Designing a minibinder for a DUF4783 domain-containing protein

The surface this binder covers is built mostly from beta strands, with tyrosines and isoleucines lying among charged and polar side chains and a short loop alongside. It belongs to the target, a DUF4783 domain-containing protein from Bacteroidota, and the sequence here may be just one domain of it.

Target sequence: MKQLLLFLMVAPTFMAVNTNLAGISKALGDGDATALGNYFDDSVEVAILEQEDFYNKTQAVEKVRAFFQSHQPRSFNQIHKGSSQSSDSQYCIGDLVTADAKYRVYIYMKNVDGKTLIQELRFNKE

Starting minibinder, 66 residues: MKYNVYIRPEDDPGTTLVTVEDGDDLVADITVTFETDDPDETLTVTLPDGSTVEVQRDERRKLRVQ

Predicted complex (target, then binder):
């Protein structure tokens, strides 16, 4: 009697999922604009306190670095996540606790050639 | 009640993602599709308290509604 069927654990498939958001969250909480920049697409919208524009990756990193220098992050907490199958996208909304205030952060990401990359990043004061 | 409303276009032509928070509660996360190619077409989103937000084609913004 063959009872060996149940065996192959499918755990590897689960473990490969969604590490980019964990890295993004760590970079935000650490105030590490360079590490965060590893998740930017070639063009990304960055909005800081309602001043927004499209930047290339290098420019976006420098905009975020300046924000972190003025508002040194202490922690980042994810509050909401969502996804859309039709656009192969996902978003995260969370709170960035900094030395001076708490900022609501909106992160929109898309799968680009198998990598989940940031398309839009917003910081608004709570 | 204060709503945070996030508006951005998506890749599908004429579509816009609207995400609405009431404090830490997610109260809407919807994709709306404009019916025409008219750049002046708007759609009206009605929030749970009856207030409205007009959404324009290709609009990208975050706003707070009280």
């Amino acid at each position: 009697m063959k009872q060996l069927l149940l065996f192959l654990m499918v755990a590897p498939t689960f473990m490969a999922v969604n590490t980019n958001l964990a890295g993004i969250s760590k970079a935000l909480g650490d105030g590490d604009a360079t590490a965060l920049g590893n998740y930017f697409d070639d063009s990304v919208e960055v909005a800081i306190l309602e001043q927004e524009d499209f930047y290339n990756k290098t420019q976006a990193v420098e905009k975020v670095r300046a924000f972190f220098q003025s508002h040194q992050p202490r922690s980042f907490n994810q509050i909401h996540k969502g996804s859309s199958q039709s656009s192969d996208s996902q978003y995260c909304i969370g709170d960035l606790v900094t030395a001076d205030a708490k900022y609501r952060v909106y992160i929109y990401m898309k799968n680009v050639d198998g990598k989940t990359l940031i398309q839009e990043l917003r910081f608004n004061k709570e | 009640m204060k709503y945070n409303v996030y508006i951005r276009p998506e890749d599908d032509p004429g579509t816009t993602l609207v995400t609405v928070e009431d404090g830490d509660d997610l109260v809407a996360d919807i994709t709306v599709t404009f019916e025409t190619d008219d750049p002046d077409e708007t759609l009206t989103v009605t929030l749970p308290d009856g207030s409205t937000v007009e959404v324009q084609r290709d609009e990208r913004r975050k706003l707070r509604v009280q």

Every structure and outcome that follows is a prediction, with no measured affinity behind it. Each step changes the binder and is compared with the baseline, the best design so far.

What happens with Y to W at position 6, T to V at position 19, T to R at position 33 and L to I at position 43?

Prediction: The modelled interface improves, and all four changes enter the baseline. On the binder's first strand, Y6 lies against target I93 and Y106; the larger W6 keeps both and also reaches target R104, R122 and N124. Binder V19 meets target Y91 as threonine does, while positions 33 and 43 make no lasting contact. The broader ring is a plausible contributor, but this step cannot assign the credit.

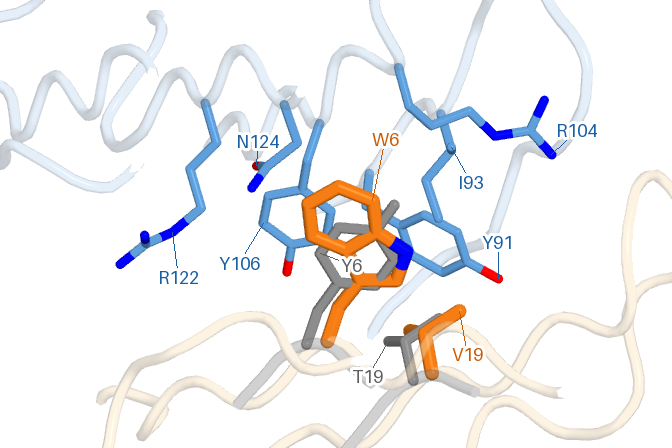
Y to W at position 6 and T to V at position 19 near target Y91, I93 and Y106, with old side chains gray, new ones orange and target residues blue. The close-ups each come from a single predicted structure, whose polar contacts are dashed; the text goes by what most predictions agree on, which may be fewer bonds.

How about D to P at position 12, E to R at position 21, D to I at position 24 and R to K at position 60?

Prediction: Modelled binding is far weaker, with no reliable placement on the target, so the baseline stays. There, binder E21 and D24 both form salt bridges with target R104. Removing both acids and adding a positive charge probably turns attraction into repulsion, though the other changes may contribute.

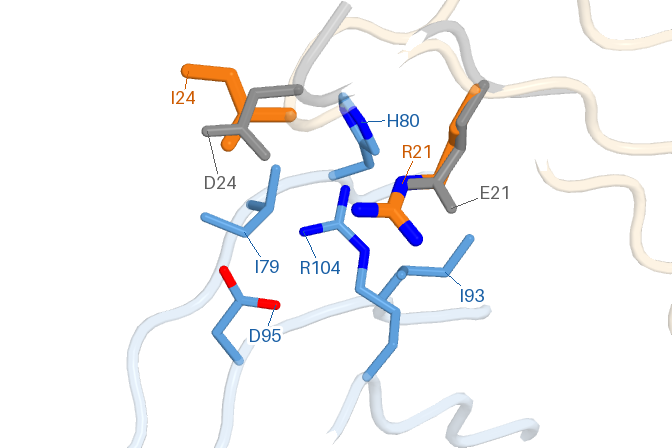
D to I at position 24 and E to R at position 21, overlaid on the baseline pose near target H80, D95 and R104.

What does D to L at position 29 do alone?

Prediction: It is predicted to be very harmful and is dropped. On the binder's third strand, D29 both rests against target Y91 and hydrogen-bonds to it. Leucine keeps the touch but cannot make the bond, and binder W6 and R8 lose some contacts too. This tyrosine seems to need a polar partner here.

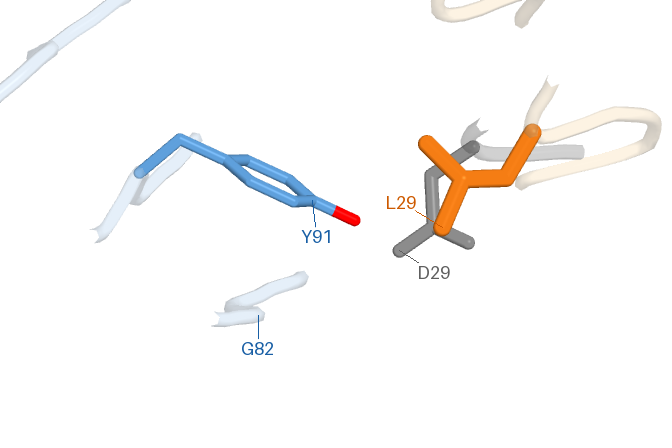
D to L at position 29, beside target G82 and Y91.

How does L to I at position 17 fare?

Prediction: Computed affinity is lower, so leucine stays. From the binder's second strand, L17 sits against target Y108, which isoleucine only grazes, and binder R8 loses its contact with target Y106. The two side chains are equal in size, but isoleucine branches nearer the backbone, a shape that may reach the ring less well.

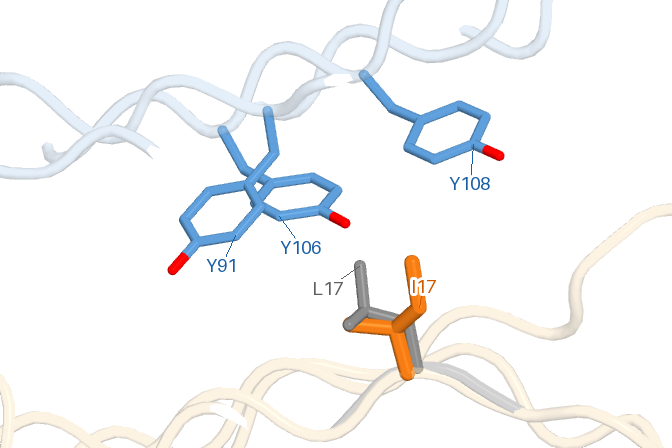
L to I at position 17, with target Y91, Y106 and Y108.

What follows from K to F at position 62?

Prediction: The change is predicted to boost binding and joins the baseline. On the binder's sixth strand, old and new side chains both touch target N124, and the binder shifts its pose. A rigid, uncharged ring may sit better than lysine near target R122, but the contacts alone do not explain the gain.

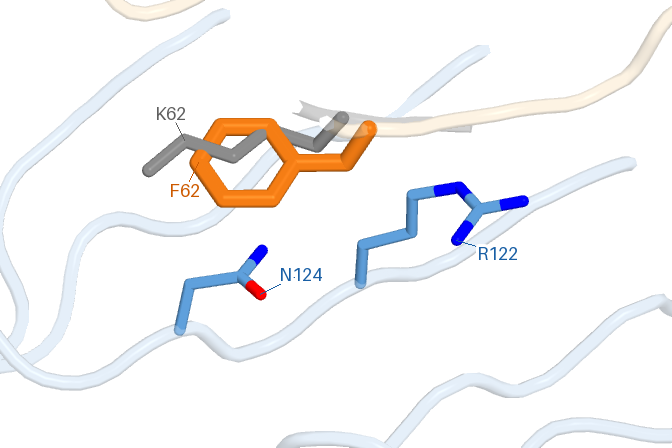
K to F at position 62, beside target R122 and N124.

What if we combine E to P at position 35, T to S at position 36, R to G at position 61 and F to H at position 62?

Prediction: The modelled interface deteriorates sharply, leaving no dependable pose, and the set is discarded. Binder loop positions 35 and 36 have no steady target partner in the baseline, while binder R61 brushes target R122 and binder F62 meets target N124. Proline and glycine could disturb the backbone, and histidine makes the ring more polar; these effects cannot be separated here.

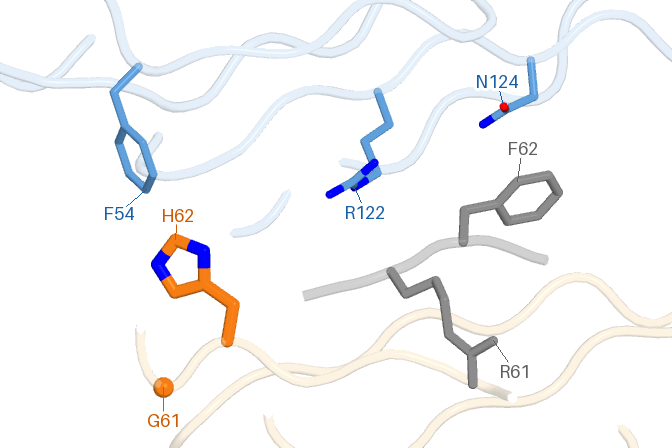
F to H at position 62 and R to G at position 61, overlaid on the baseline pose near target F54, R122 and N124.

What would you expect from D to W at position 11, L to Y at position 26, D to W at position 29 and R to K at position 60?

Prediction: Computed affinity is much lower, and none is kept. Binder W11 still touches target K110, but without aspartate's salt bridge. Binder W29 reaches target S83 but gives up the hydrogen bond to target Y91. Binder Y26 stays against target H80, while binder K60 keeps the bridge to target E45 and loses target F54. The pose shifts, and the added rings apparently cannot make up for what is lost.

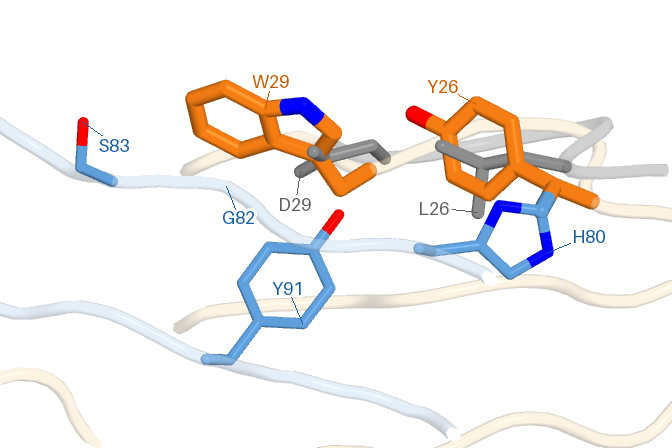
D to W at position 29 and L to Y at position 26, with target H80, S83 and Y91.

And R to G at position 61 by itself?

Prediction: This is predicted to diminish binding, so arginine remains. Binder R61 only skims target R122, yet with glycine the pose moves, binder W6 slides from target R104 and R122 toward Y91, I107 and Y108, and binder E21 loses its hydrogen bond to target H80. Glycine is flexible and a poor strand former, so it may loosen the sixth strand.

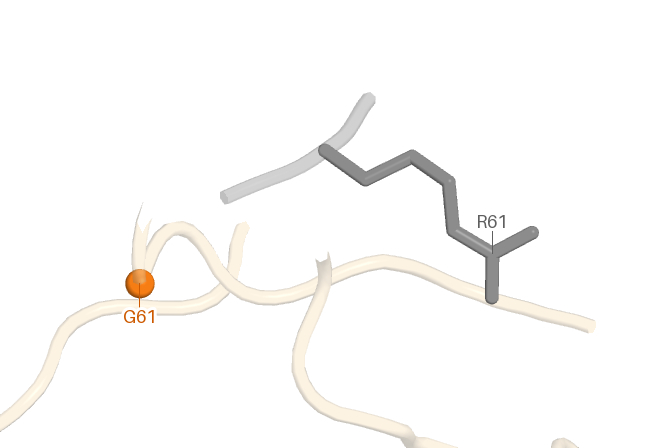
R to G at position 61, with the old binder overlaid on the new pose and no target residue near enough to draw.

Where do L to N at position 17, V to F at position 19, E to D at position 21 and D to E at position 29 lead?

Prediction: Modelled binding is weaker, and the baseline holds. Binder D21 still pairs with target R104, though it trades target H80 and I93 for Y106 as the pose shifts. Binder F19 and E29 preserve the contacts with target Y91, including the hydrogen bond. Binder N17 scarcely reaches target Y108, which echoes the isoleucine result and may explain part of the loss.

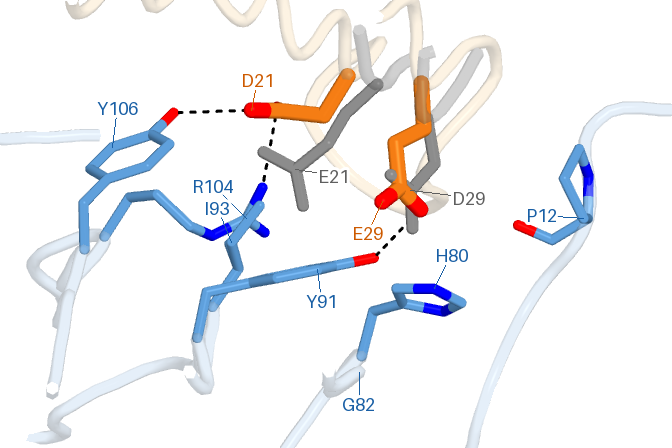
E to D at position 21 and D to E at position 29, near target H80, Y91, R104 and Y106.

What about W to Y at position 6, V to T at position 19, I to L at position 43 and F to K at position 62?

Prediction: Restoring these starting residues is predicted to be very harmful, and the baseline is unchanged. Binder Y6 keeps target I93 and Y106 but loses target R104 and R122. Binder T19 still meets target Y91, and binder K62 touches target R122 as well as N124. The result agrees with the earlier gains without isolating any one change.

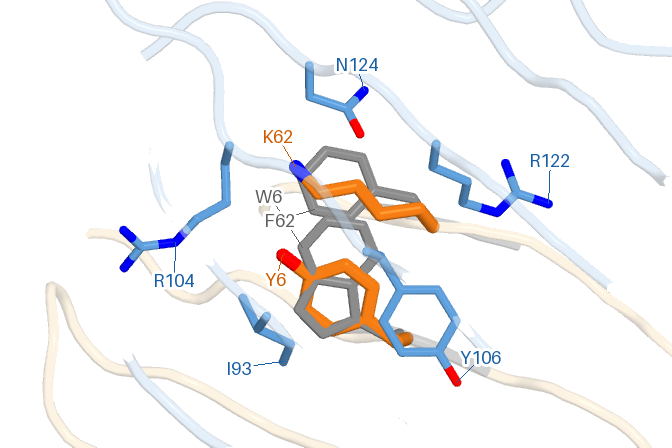
W to Y at position 6 and F to K at position 62, with target I93, Y106, R122 and N124.

How does the binder respond to L to V at position 17, E to K at position 21, L to F at position 26 and R to K at position 64?

Prediction: Expected affinity is far lower, no trustworthy pose emerges, and the changes are dropped. In the baseline, binder L17 and L26 lean on target Y108 and H80, respectively, and binder R64 hydrogen-bonds to the backbone of target K125. Any of these could suffer, but the charge reversal at position 21, facing target R104, is a natural suspect.

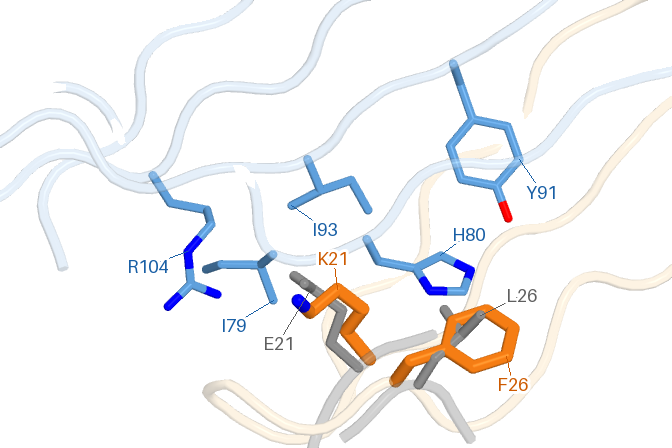
E to K at position 21 and L to F at position 26, near target H80, I93 and R104.

What comes of D to Q at position 25?

Prediction: It is predicted to be harmless but brings no gain, so aspartate stays. Either side chain on the binder's third strand makes only glancing contact with target H80, suggesting that this particular charge matters little.

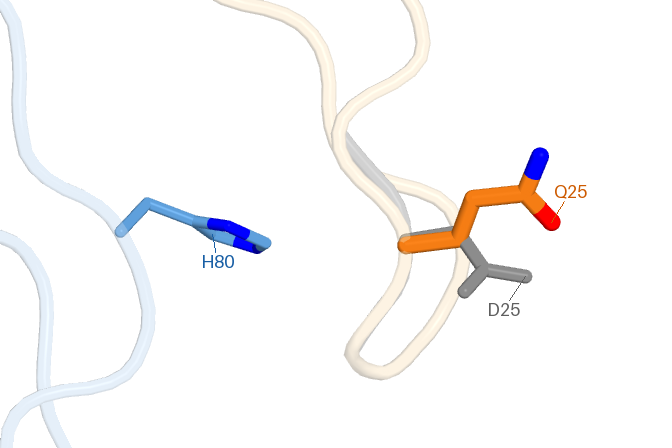
D to Q at position 25, beside target H80.

What is the effect of W to K at position 6?

Prediction: The modelled interface deteriorates severely, with no convincing bound arrangement, and tryptophan is retained. Binder W6 spreads across target I93, R104, Y106 and R122. Lysine offers no flat face and would bring a positive charge close to those arginines.

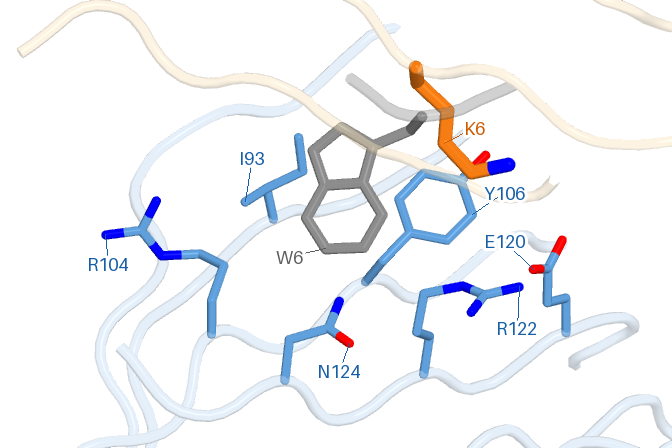
W to K at position 6, among target I93, R104, Y106 and R122.

And W to F at position 6?

Prediction: Computed affinity is about the same, and the baseline keeps tryptophan. In a shifted pose, binder F6 lies against target Y106 and E120, while binder E21 and F62 also gain contact with target Y106. A smaller ring appears sufficient, perhaps because its neighbours compensate.

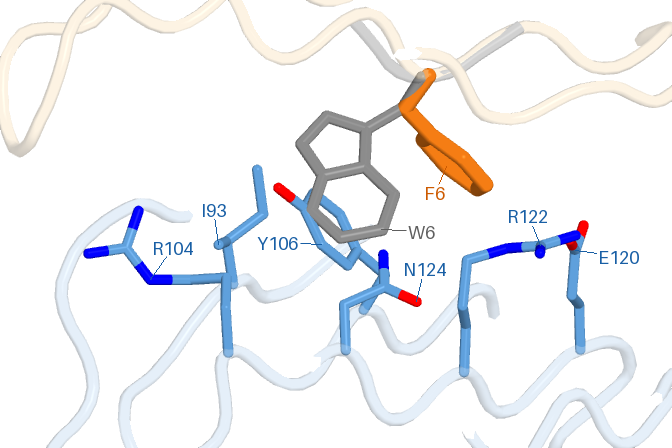
W to F at position 6, among target I93, Y106, E120 and R122.

What of W to E at position 6?

Prediction: This is predicted to diminish binding greatly and is set aside, the binder's placement becoming uncertain. Glutamate might seem a match for target R104 and R122, but it gives up the ring lying on target I93 and Y106, and target E120 is nearby. Since both charges fare badly and phenylalanine is tolerated, ring packing is probably what this position supplies.

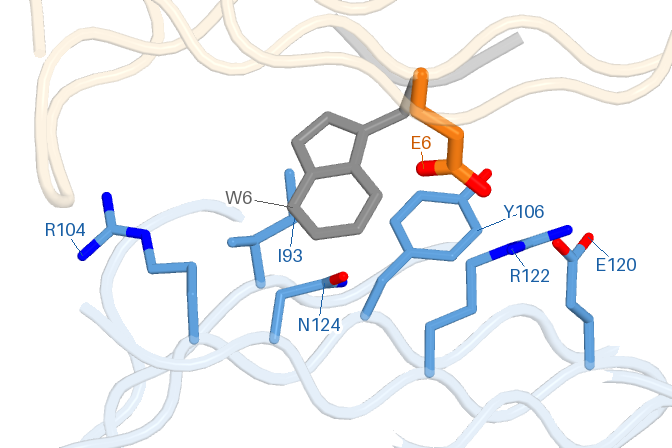
W to E at position 6, overlaid on the baseline pose near target R104, Y106, E120 and R122.

What does E to K at position 21 do on its own?

Prediction: Modelled binding is much weaker, with no reliable pose, so glutamate stays. From the second strand, binder E21 touches target I93, hydrogen-bonds to target H80 and forms a salt bridge with target R104. Lysine presumably repels that arginine. This change alone is enough for a large loss, which fits both earlier sets that put a positive charge here.

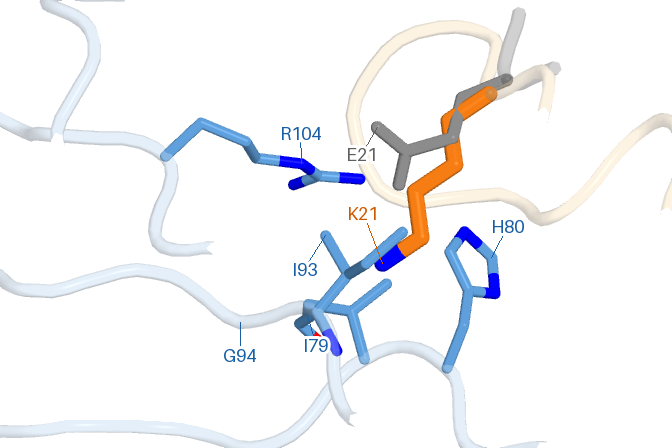
E to K at position 21, overlaid on the baseline pose near target H80, I93 and R104.

How does L to V at position 63 turn out?

Prediction: Computed affinity is higher, and valine joins the baseline. Neither side chain has lasting contact with the target, but the pose shifts. Binder N4 gains a hydrogen bond to target Y106, binder W6 exchanges target R104 and R122 for Y91 and I107, and binder E21 loses its bond to target H80. Valine favors strands and may alter how the sixth strand sits, though the contacts do not establish why.

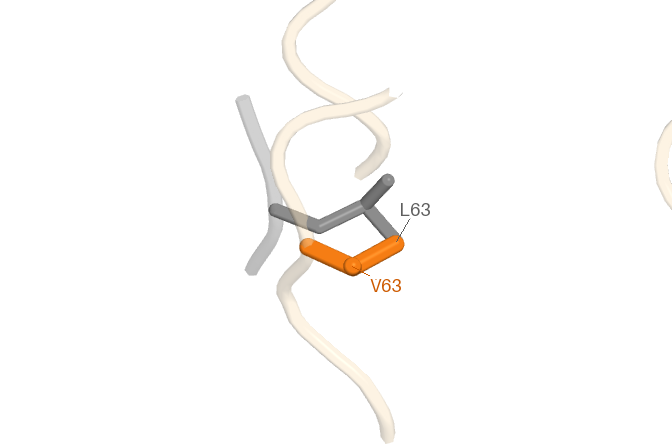
L to V at position 63, with no target residue near enough to draw.

That baseline is the best design overall, with a confidently modelled interface and far stronger predicted binding than the start. It carries Y to W at position 6, T to V at position 19, T to R at position 33, L to I at position 43, K to F at position 62 and L to V at position 63.

Final sequence: MKYNVWIRPEDDPGTTLVVVEDGDDLVADITVRFETDDPDETITVTLPDGSTVEVQRDERRFVRVQ

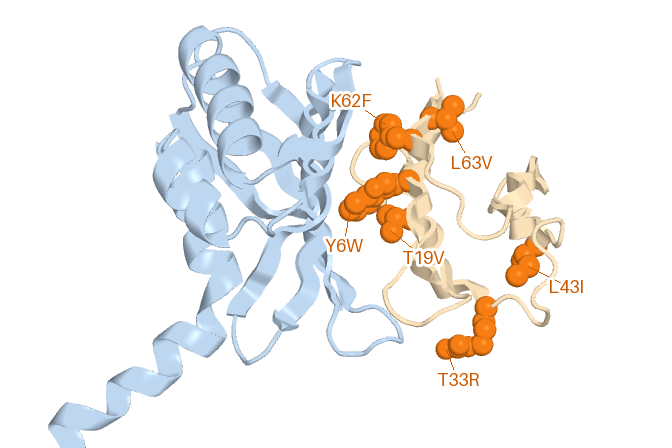
The whole final complex, with the target pale blue, the binder pale orange and side chains that differ from the start as orange spheres.

So what does this target want from a binder? The predictions favor an aromatic ring at binder position 6, either tryptophan or phenylalanine, against target Y106 and its neighbours. They also favor leucine at position 17 to reach target Y108, and phenylalanine over lysine at position 62, where it ends up against target Y106, R122 and N124.

Around that packing, they favor specific polar partners: an acid at binder position 21 for target R104, and a hydrogen-bonding side chain such as aspartate at position 29 for target Y91. The best design also keeps salt bridges from binder D24 to target R104 and from binder R60 to target E45, though neither is tested alone. On the binder's sixth strand, R61 and V63 are preferred despite little or no direct contact.

The choices predicted to be harmful are a charge of either sign at position 6, a positive charge at 21, isoleucine at 17, glycine at 61, and a hydrophobic side chain at 29 that gives up the hydrogen bond.